Interviewer: The target is the DNA polymerase III subunit delta' C-terminal domain-containing protein from Actinomycetaceae.

Its sequence, possibly a single domain, is: MREFPAVRAQVRELEEKQKRRATRTQRDVLDRDMVDLLSLYRDILTVQLGAQVPLINADLTKQIEQAAAAASSEQSVRRMDAIATARQRLAGNVAPQLALEAMMVALRPQG

The starting antibody Fv is: VH: QVQLVQSGAEVKKPGSSVKVSCKASGYNFTEGSIHWVRQAPGQGLEWMGWIIPILDRTQYNEKFKGRVTITADKSTSTAYMELSSLRSEDTAVYYCARVRLSVTYWGQGTTVTVSS VL: DIQMTQSPSSLSASVGDRVTITCKASQNIIHRLAWYQQKPGKAPKSLISSATSLQSGVPSRFSGSGSGTDFTLTISSLQPEDFATYFCQQQYPIPSTFGQGTKVEIK

Predicted complex (target, then binder):
């Protein structure tokens, strides 16, 4: 019955591992979502700039063309920079909610 | 209104180079790309390449590879096209054109005559 | 490179006539095609973008249709100011290429 310190240490270690795994899975899902969003903004910028290259998201051509008409190329570049910054923060172990909140502020029309 | 004003006509000898300027106004120069297109007398239009000023990126028609250089100066809102090793068949009107959202606005053209 | 073939190379028509000009791409270009009007000694003027989109300030008698490889420019009622050469351009992929042109002459 007096083996509490060793057992408690093992239990604490397992709890910390589970927390890290859950956080890592959430970061992986968020990173994939950000890569997808970057590909959409890359397509929007391509249309805005007349680069005459294939779209990554060709199945969304109409929606991409509408979004391209609704923004400036400078806005599209700023939005891509905001997403890239969020990905760096996520890789640097910043809390996912904080990284997303900063990104969403930067993606609003004013900036 | 979008305006593209090109430099004046040039007469050149074979083997020399020409540099045509295209000054943009009436829009933010970083909005869209600048394309260069030429038209020989009595002929159709021929795409030479483009520059995307916001990315400082260029693409060229391989037909002109090694002879054409396209640049831009964002501080003056001006694009340039330089064609080297000129031949008589390079005699043409050279146009710059701004493309954004698949809409094209043309400069007035610059006549380049290559003769000995 | 994608070859753009226009038909006819020239035509004569009367004021009020319906005129059609066709442009055929050697490969599928989806809807990445533009139509231009050019008068002698002038720069080209944009008429249609993305195969069907009429440019601002272009009269509604001009229309574009088609997708993939077969495209048509239509002038529903030809006017004296429509005497010009018309070009198609594919804008996907590079190098961008133009049709050889169609000269429209008024009878």
């Amino acid at each position: 019955m007096r083996e509490f310190p060793a057992v408690r240490a093992q239990v604490r270690e397992l709890e910390e591992k589970q927390k890290r795994r859950a956080t890592r899975t959430q970061r992986d899902v968020l990173d994939r979502d950000m890569v997808d969003l970057l590909s959409l903004y890359r397509d929007i910028l391509t249309v805005q700039l007349g680069a005459q290259v294939p779209l990554i998201n060709a199945d969304l051509t109409k929606q991409i063309e509408q979004a391209a008409a609704a923004a400036s190329s400078e806005q599209s570049v700023r939005r891509m920079d905001a997403i890239a910054t969020a990905r760096q923060r996520l890789a640097g172990n910043v809390a996912p909610q904080l990284a997303l909140e900063a990104m969403m502020v930067a993606l609003r029309p004013q900036g | 209104q979008v305006q593209l004003v090109q430099s004046g006509a040039e007469v050149k000898k074979p083997g020399s180079s020409v540099k045509v300027s295209c000054k943009a106004s009436g829009y933010n120069f970083t909005e869209g790309s600048i394309h260069w297109v030429r038209q020989a007398p009595g002929q159709g239009l021929e795409w030479m390449g483009w520059i995307i000023p916001i990315l400082d990126r260029t693409q060229y028609n391989e037909k002109f590879k090694g002879r054409v250089t396209i640049t831009a100066d964002k501080s003056t809102s001006t694009a340039y096209m330089e064609l080297s090793s000129l031949r008589s068949e390079d005699t043409a009107v050279y146009y710059c054109a701004r493309v954004r959202l698949s809409v094209t606005y043309w400069g007035q053209g610059t006549t380049v005559t290559v003769s000995s | 490179d994608i070859q753009m073939t226009q038909s006819p190379s020239s035509l004569s028509a009367s004021v009020g006539d319906r005129v059609t000009i066709t442009c055929k791409a050697s490969q599928n270009i989806i809807h990445r095609l533009a139509w231009y009007q050019q008068k002698p000694g002038k720069a080209p003027k944009s008429l249609i973008s993305s195969a069907t989109s009429l440019q601002s300030g272009v009269p509604s008698r001009f229309s574009g249709s088609g997708s993939g490889t077969d495209f048509t420019l239509t002038i529903s009622s030809l006017q004296p100011e429509d005497f010009a050469t018309y070009f198609c351009q594919q804008q996907y992929p590079i190098p961008s290429t133009f049709g050889q042109g169609t000269k429209v002459e008024i009878k």

Designer: Every structure and outcome here is predicted, and none rests on a measurement.

Interviewer: Numbering each chain sequentially, what happens to affinity on mutating VH leucine 101 to valine?

Designer: Predicted affinity holds about steady, so leucine stays. At this CDR-H3 position, valine keeps the backbone hydrogen bond with target Val47 and still rests against Val47, Ala68 and Ala69, though no longer Gln48. Hydrogen bonds come and go elsewhere, perhaps balancing out.

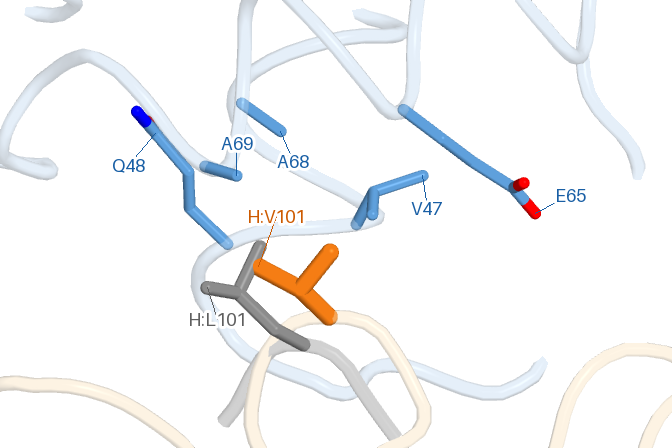
VH leucine 101 to valine near target Val47, Gln48, Ala68 and Ala69, with the old side chain gray, the new one orange and target residues blue. Throughout, dashed lines are the polar contacts of just the one model drawn; the text counts only contacts that most of the models share.

Interviewer: Is binding better after VH threonine 30 to aspartate, or not?

Designer: Far better, by prediction, and this becomes the best design so far. The CDR-H1 residue keeps its backbone hydrogen bond to target Ser73 but loses its bond to Glu74. Elsewhere, VH Leu55 meets target Leu45, VH Val99 meets target Gly50, and VL Tyr92 trades packing for a backbone bond with target Val53. The gain may reflect that resettling, since the local contacts don't explain it.

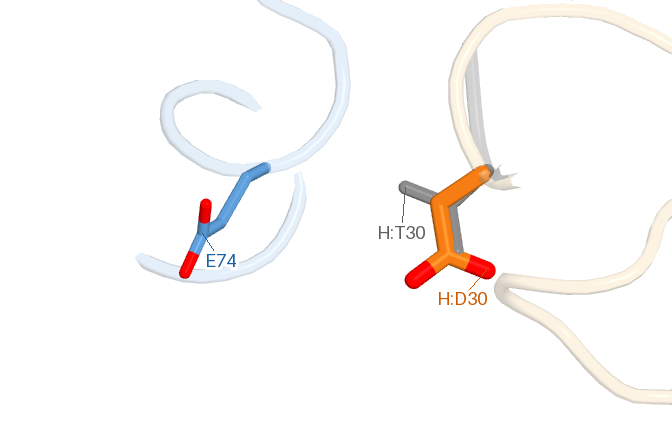
VH threonine 30 to aspartate, beside target Glu74.

Interviewer: With VH Asp30 carried forward, which way does VL arginine 32 to leucine shift affinity?

Designer: Downward; affinity is expected to drop. This CDR-L1 arginine hydrogen-bonds to the backbone of target Val53 and lies against Leu55. Leucine's side chain cannot form that bond and only grazes target Glu65, which plausibly explains the decline.

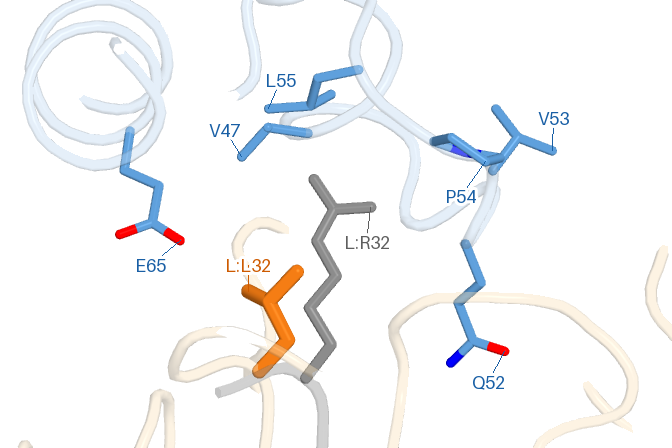
VL arginine 32 to leucine, with target Val53, Leu55 and Glu65.

Interviewer: Evaluate a candidate combining VH isoleucine 54 to phenylalanine, VH arginine 100 to glycine and VH leucine 101 to isoleucine: better, worse or equivalent?

Designer: A far worse binder, as modelled, with no reliable placement on the target. Beforehand, VH Ile54 in CDR-H2 nestles among target Leu49, Ser73, Glu74 and Val77, VH Leu101 covers the target's Val47 patch, and VH Arg100 makes only glancing contact. Extra bulk, altered branching or a looser loop could each be responsible.

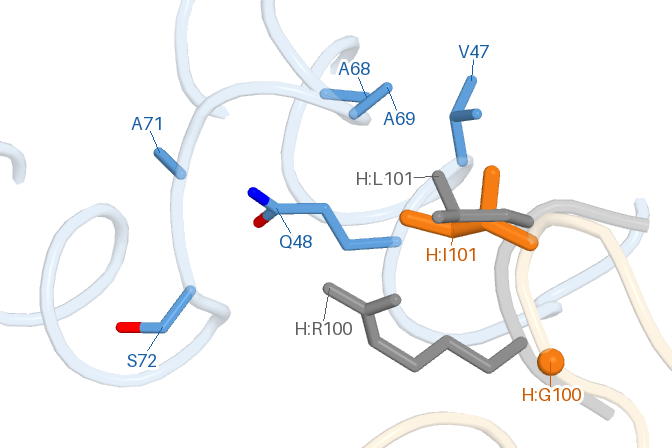
VH leucine 101 to isoleucine and arginine 100 to glycine, overlaid on the earlier pose near target Val47, Gln48, Ala68 and Ala71.

Interviewer: Would you label VH serine 102 to histidine a gain, a loss or neutral?

Designer: A predicted loss. The CDR-H3 serine just brushes target Val47, whereas histidine hydrogen-bonds to target Glu65. However, VH Trp50 and VL Tyr92 lose their bonds to the target backbone at Ala51 and Val53, so the new contact may cost more than it brings.

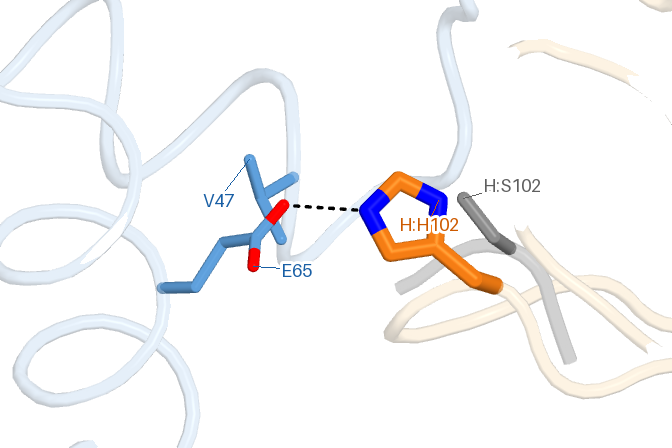
VH serine 102 to histidine near target Val47 and Glu65, with the old binder overlaid on the new pose.

Interviewer: What happens to affinity with VL arginine 32 to tyrosine?

Designer: Computed affinity falls. Tyrosine leans on target Pro54 and bonds to the backbone of Leu55, replacing arginine's bond to Val53. VL Tyr92 also loses its backbone bond with target Val53, and VL Pro93 leaves target Pro54, suggesting that the neighbouring loop is disturbed.

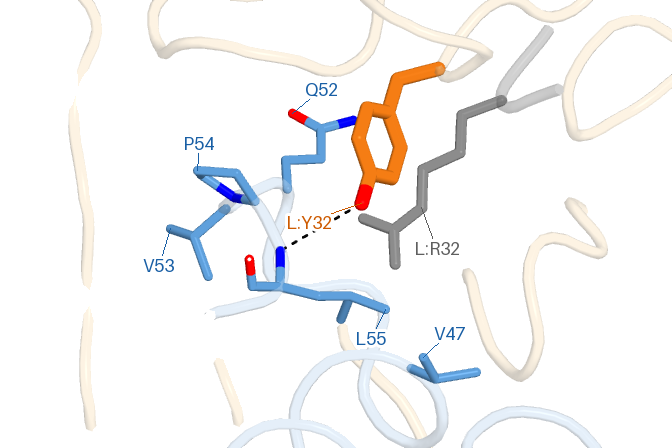
VL arginine 32 to tyrosine, with target Val53, Pro54 and Leu55.

Interviewer: Is binding better after VH isoleucine 52 to tyrosine, VH serine 102 to threonine and VL arginine 32 to lysine together?

Designer: No, it's predicted to be worse, and the antibody docks differently. VH Ile52 in CDR-H2 sits against target Leu49 and Ala51, while the tyrosine meets target Arg32, Val35 and Asp36, hydrogen-bonding to the last. VH Thr102 has no lasting contact, and VL Lys32 skims target Asp33. The ring may be too large for the original site, but no mutation is isolated.

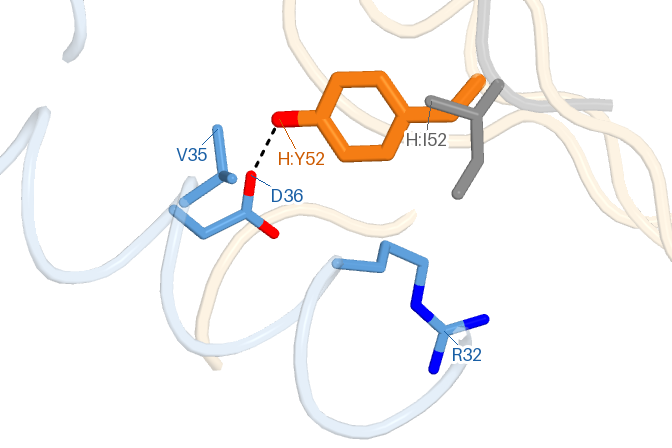
VH isoleucine 52 to tyrosine near target Arg32, Val35 and Asp36, with the old binder overlaid on the new pose.

Interviewer: Predict the direction in which VL isoleucine 94 to valine shifts affinity.

Designer: Neither direction; modelled affinity is about the same, and isoleucine stays. Either residue in this CDR-L3 position touches target Gln52 and pairs with its backbone, so the extra methyl group seems dispensable.

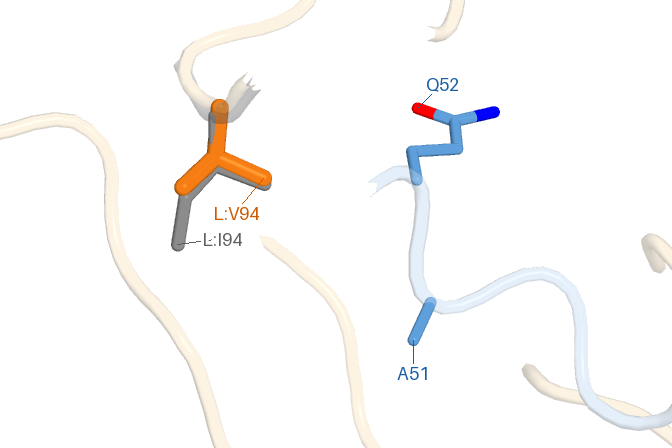
VL isoleucine 94 to valine, beside target Ala51 and Gln52.

Interviewer: How do you rate VH isoleucine 52 to leucine, VH valine 103 to isoleucine and VL arginine 32 to tyrosine together?

Designer: A better binder, by prediction, so all three join the best design so far. VH Leu52 retains the contacts with target Leu49 and Ala51, and VH position 103 has no persistent target contact before or after. VL Tyr32 gives up arginine's hold on target Val53 and Leu55 and hydrogen-bonds to Glu65. Since that tyrosine alone fares worse, one or both VH mutations appear to matter, perhaps by adjusting how the loops sit.

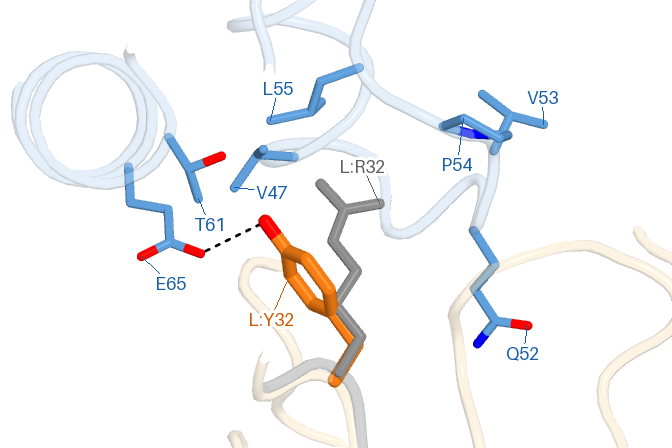
VL arginine 32 to tyrosine, with target Val53, Leu55, Thr61 and Glu65.

Interviewer: On that new background, is VH leucine 101 to arginine a gain, a loss or neutral?

Designer: A large predicted loss, leaving no dependable bound arrangement. Leucine pairs with the backbone of target Val47 and Gln48 and fits against both, plus Ala68 and Ala69. That mostly nonpolar patch probably accommodates a long, charged side chain poorly.

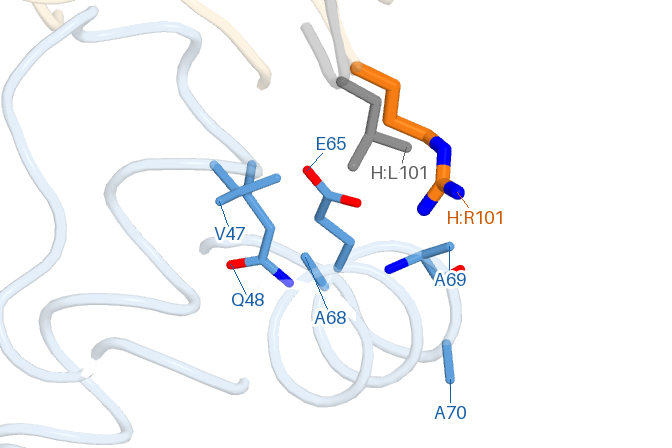
VH leucine 101 to arginine, overlaid on the earlier pose near target Val47, Gln48, Ala68 and Ala69.

Interviewer: What happens with VH serine 33 to threonine, VH leucine 55 to lysine and VH leucine 101 to valine?

Designer: Predicted affinity falls sharply, and the docking becomes uncertain. VH Ser33 hydrogen-bonds to the target backbone at Leu49 and Gly50, where an added methyl might crowd it. Lysine puts a charge where VH Leu55 touches target Leu45. VH Val101 is tolerated in the starting design, which casts suspicion on the other two without settling it.

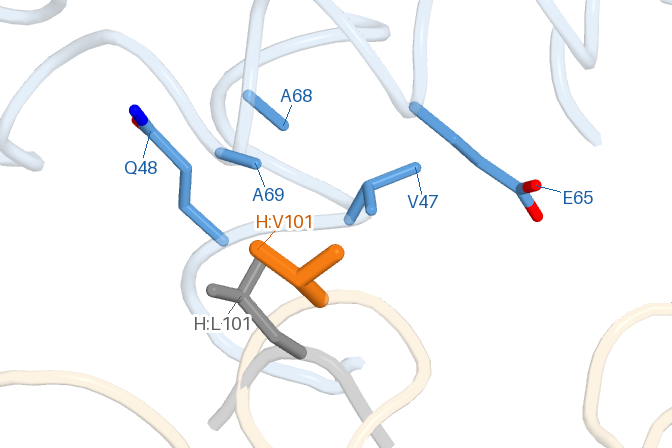
VH leucine 101 to valine, with target Val47, Gln48, Ala68 and Ala69.

Interviewer: Does VH leucine 52 to asparagine improve binding?

Designer: No, computed binding is far worse, and no convincing complex emerges. Asparagine is close to leucine in size but polar, so it probably cannot replace the hydrophobic contact with target Leu49 and Ala51.

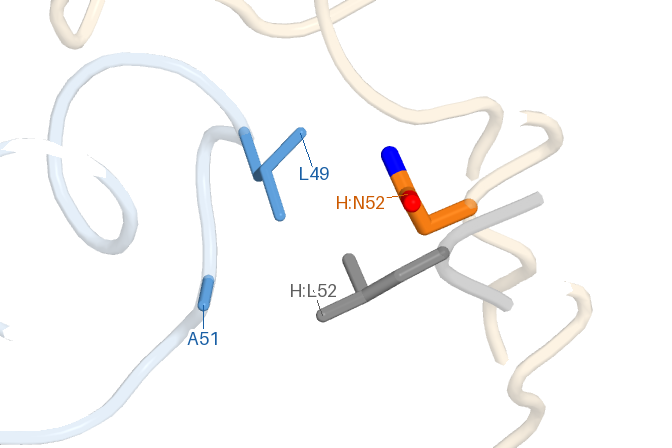
VH leucine 52 to asparagine, beside target Leu49 and Ala51.

Interviewer: Which way does affinity move with VH glutamate 31 to serine, VH arginine 100 to threonine and VL isoleucine 94 to asparagine?

Designer: Steeply downward, in the prediction, with no trustworthy pose. VH Glu31 lies along target Ser72 and Ser73 and bonds to the latter, while VH Arg100 bonds to the backbone of target Ala71. Shorter side chains may not reach. VL Ile94 rests on target Gln52 and Val53, where asparagine may pack less well. The three effects can't be separated.

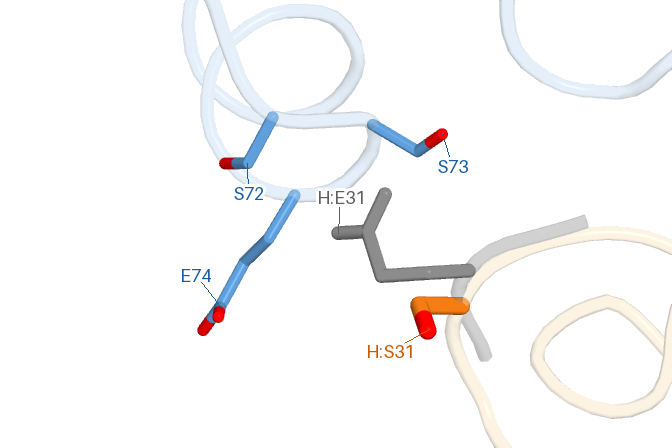
VH glutamate 31 to serine, overlaid on the earlier pose near target Ser72, Ser73 and Glu74.

Interviewer: Evaluate VL histidine 31 to aspartate: better, worse or equivalent?

Designer: A far worse binder is predicted, one that can't be placed with confidence. This CDR-L1 histidine hydrogen-bonds to target Glu65. Aspartate would set one negative charge near another, likely replacing that bond with repulsion.

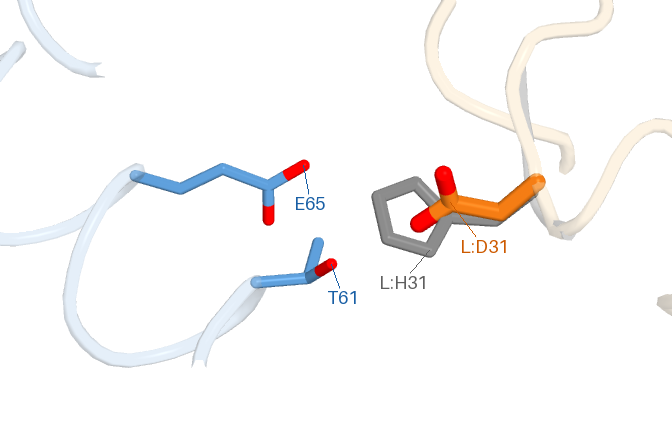
VL histidine 31 to aspartate, overlaid on the earlier pose near target Thr61 and Glu65.

Interviewer: Gain, loss or neutral for VL proline 93 to valine?

Designer: A predicted gain, and the mutation is kept. Both residues contact target Pro54, but with valine, nearby VL Ser96 adds a hydrogen bond to target Gln52. Removing proline's backbone constraint may let CDR-L3 settle more favorably.

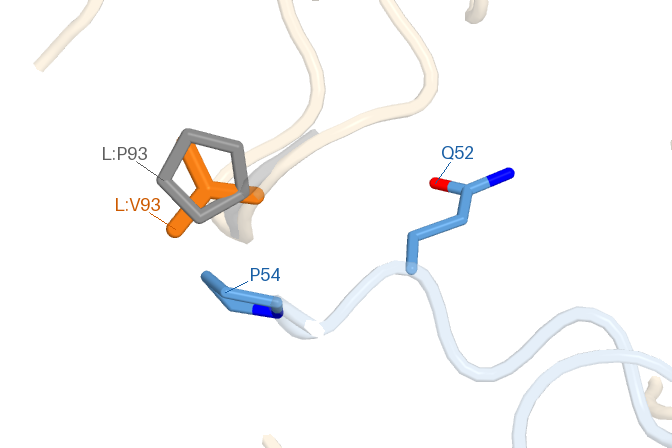
VL proline 93 to valine, with target Gln52 and Pro54.

Interviewer: What happens to affinity with VH glycine 32 to arginine, VH tryptophan 50 to tyrosine and VL serine 96 to histidine?

Designer: Modelled affinity falls far below that of the best design so far, and the binding mode is unresolved. VH Gly32 lightly touches target Gln48 and Leu49, perhaps leaving no room for arginine. VH Trp50 covers target Ala51 and bonds to its backbone, and VL Ser96 bonds to target Gln52. Any of the replacements could spoil that fit.

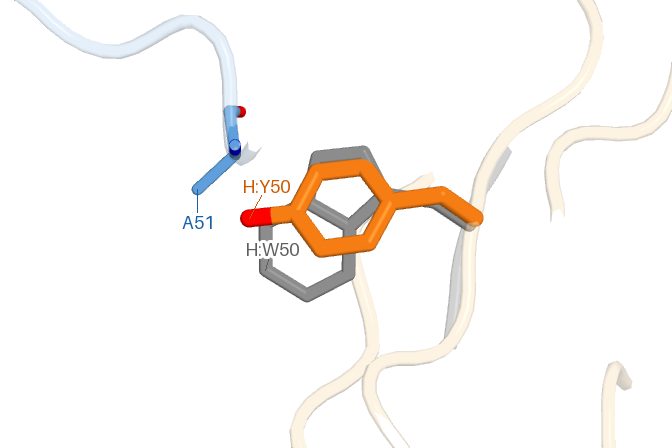
VH tryptophan 50 to tyrosine, overlaid on the earlier pose beside target Ala51.

Interviewer: Which candidate is best overall?

Designer: The one carrying VH Asp30, Leu52 and Ile103 with VL Tyr32 and Val93. It is predicted to bind far better than the start, with a confidently modelled interface.

Its sequence is: VH: QVQLVQSGAEVKKPGSSVKVSCKASGYNFDEGSIHWVRQAPGQGLEWMGWILPILDRTQYNEKFKGRVTITADKSTSTAYMELSSLRSEDTAVYYCARVRLSITYWGQGTTVTVSS VL: DIQMTQSPSSLSASVGDRVTITCKASQNIIHYLAWYQQKPGKAPKSLISSATSLQSGVPSRFSGSGSGTDFTLTISSLQPEDFATYFCQQQYVIPSTFGQGTKVEIK

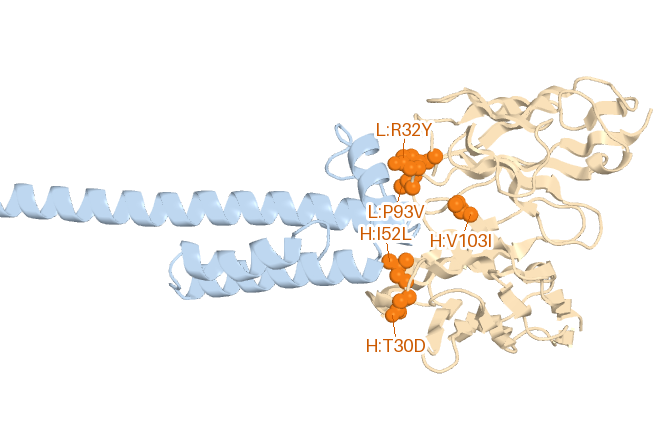
The whole final complex, with the target pale blue, the binder pale orange and side chains that differ from the start as orange spheres.

Interviewer: What does this target want from a binder?

Designer: The predictions favor hydrogen bonds to the target backbone from Val47 to Gln52, supplied by VH Ser33, His35, Trp50 and Leu101 and by VL Ile94. Around these, they favor aliphatic side chains: leucine or isoleucine at VH 52 against target Leu49 and Ala51, leucine at VH 101 against target Val47, Ala68 and Ala69, and valine at VL 93 against target Pro54. Valine also appears tolerable at VH 101 and VL 94 in earlier backgrounds.

Polar partners complete the modelled interface, with VL His31 and Tyr32 at target Glu65, VL Ser96 at target Gln52 and VH Glu31 at target Ser73. Aspartate is strongly favored over threonine at VH 30, while VL Tyr32 is favored only alongside its accompanying VH mutations.

The predictions argue against arginine at VH 101, asparagine at VH 52, an acid at VL 31, and new contacts that come at the expense of existing bonds to the target backbone.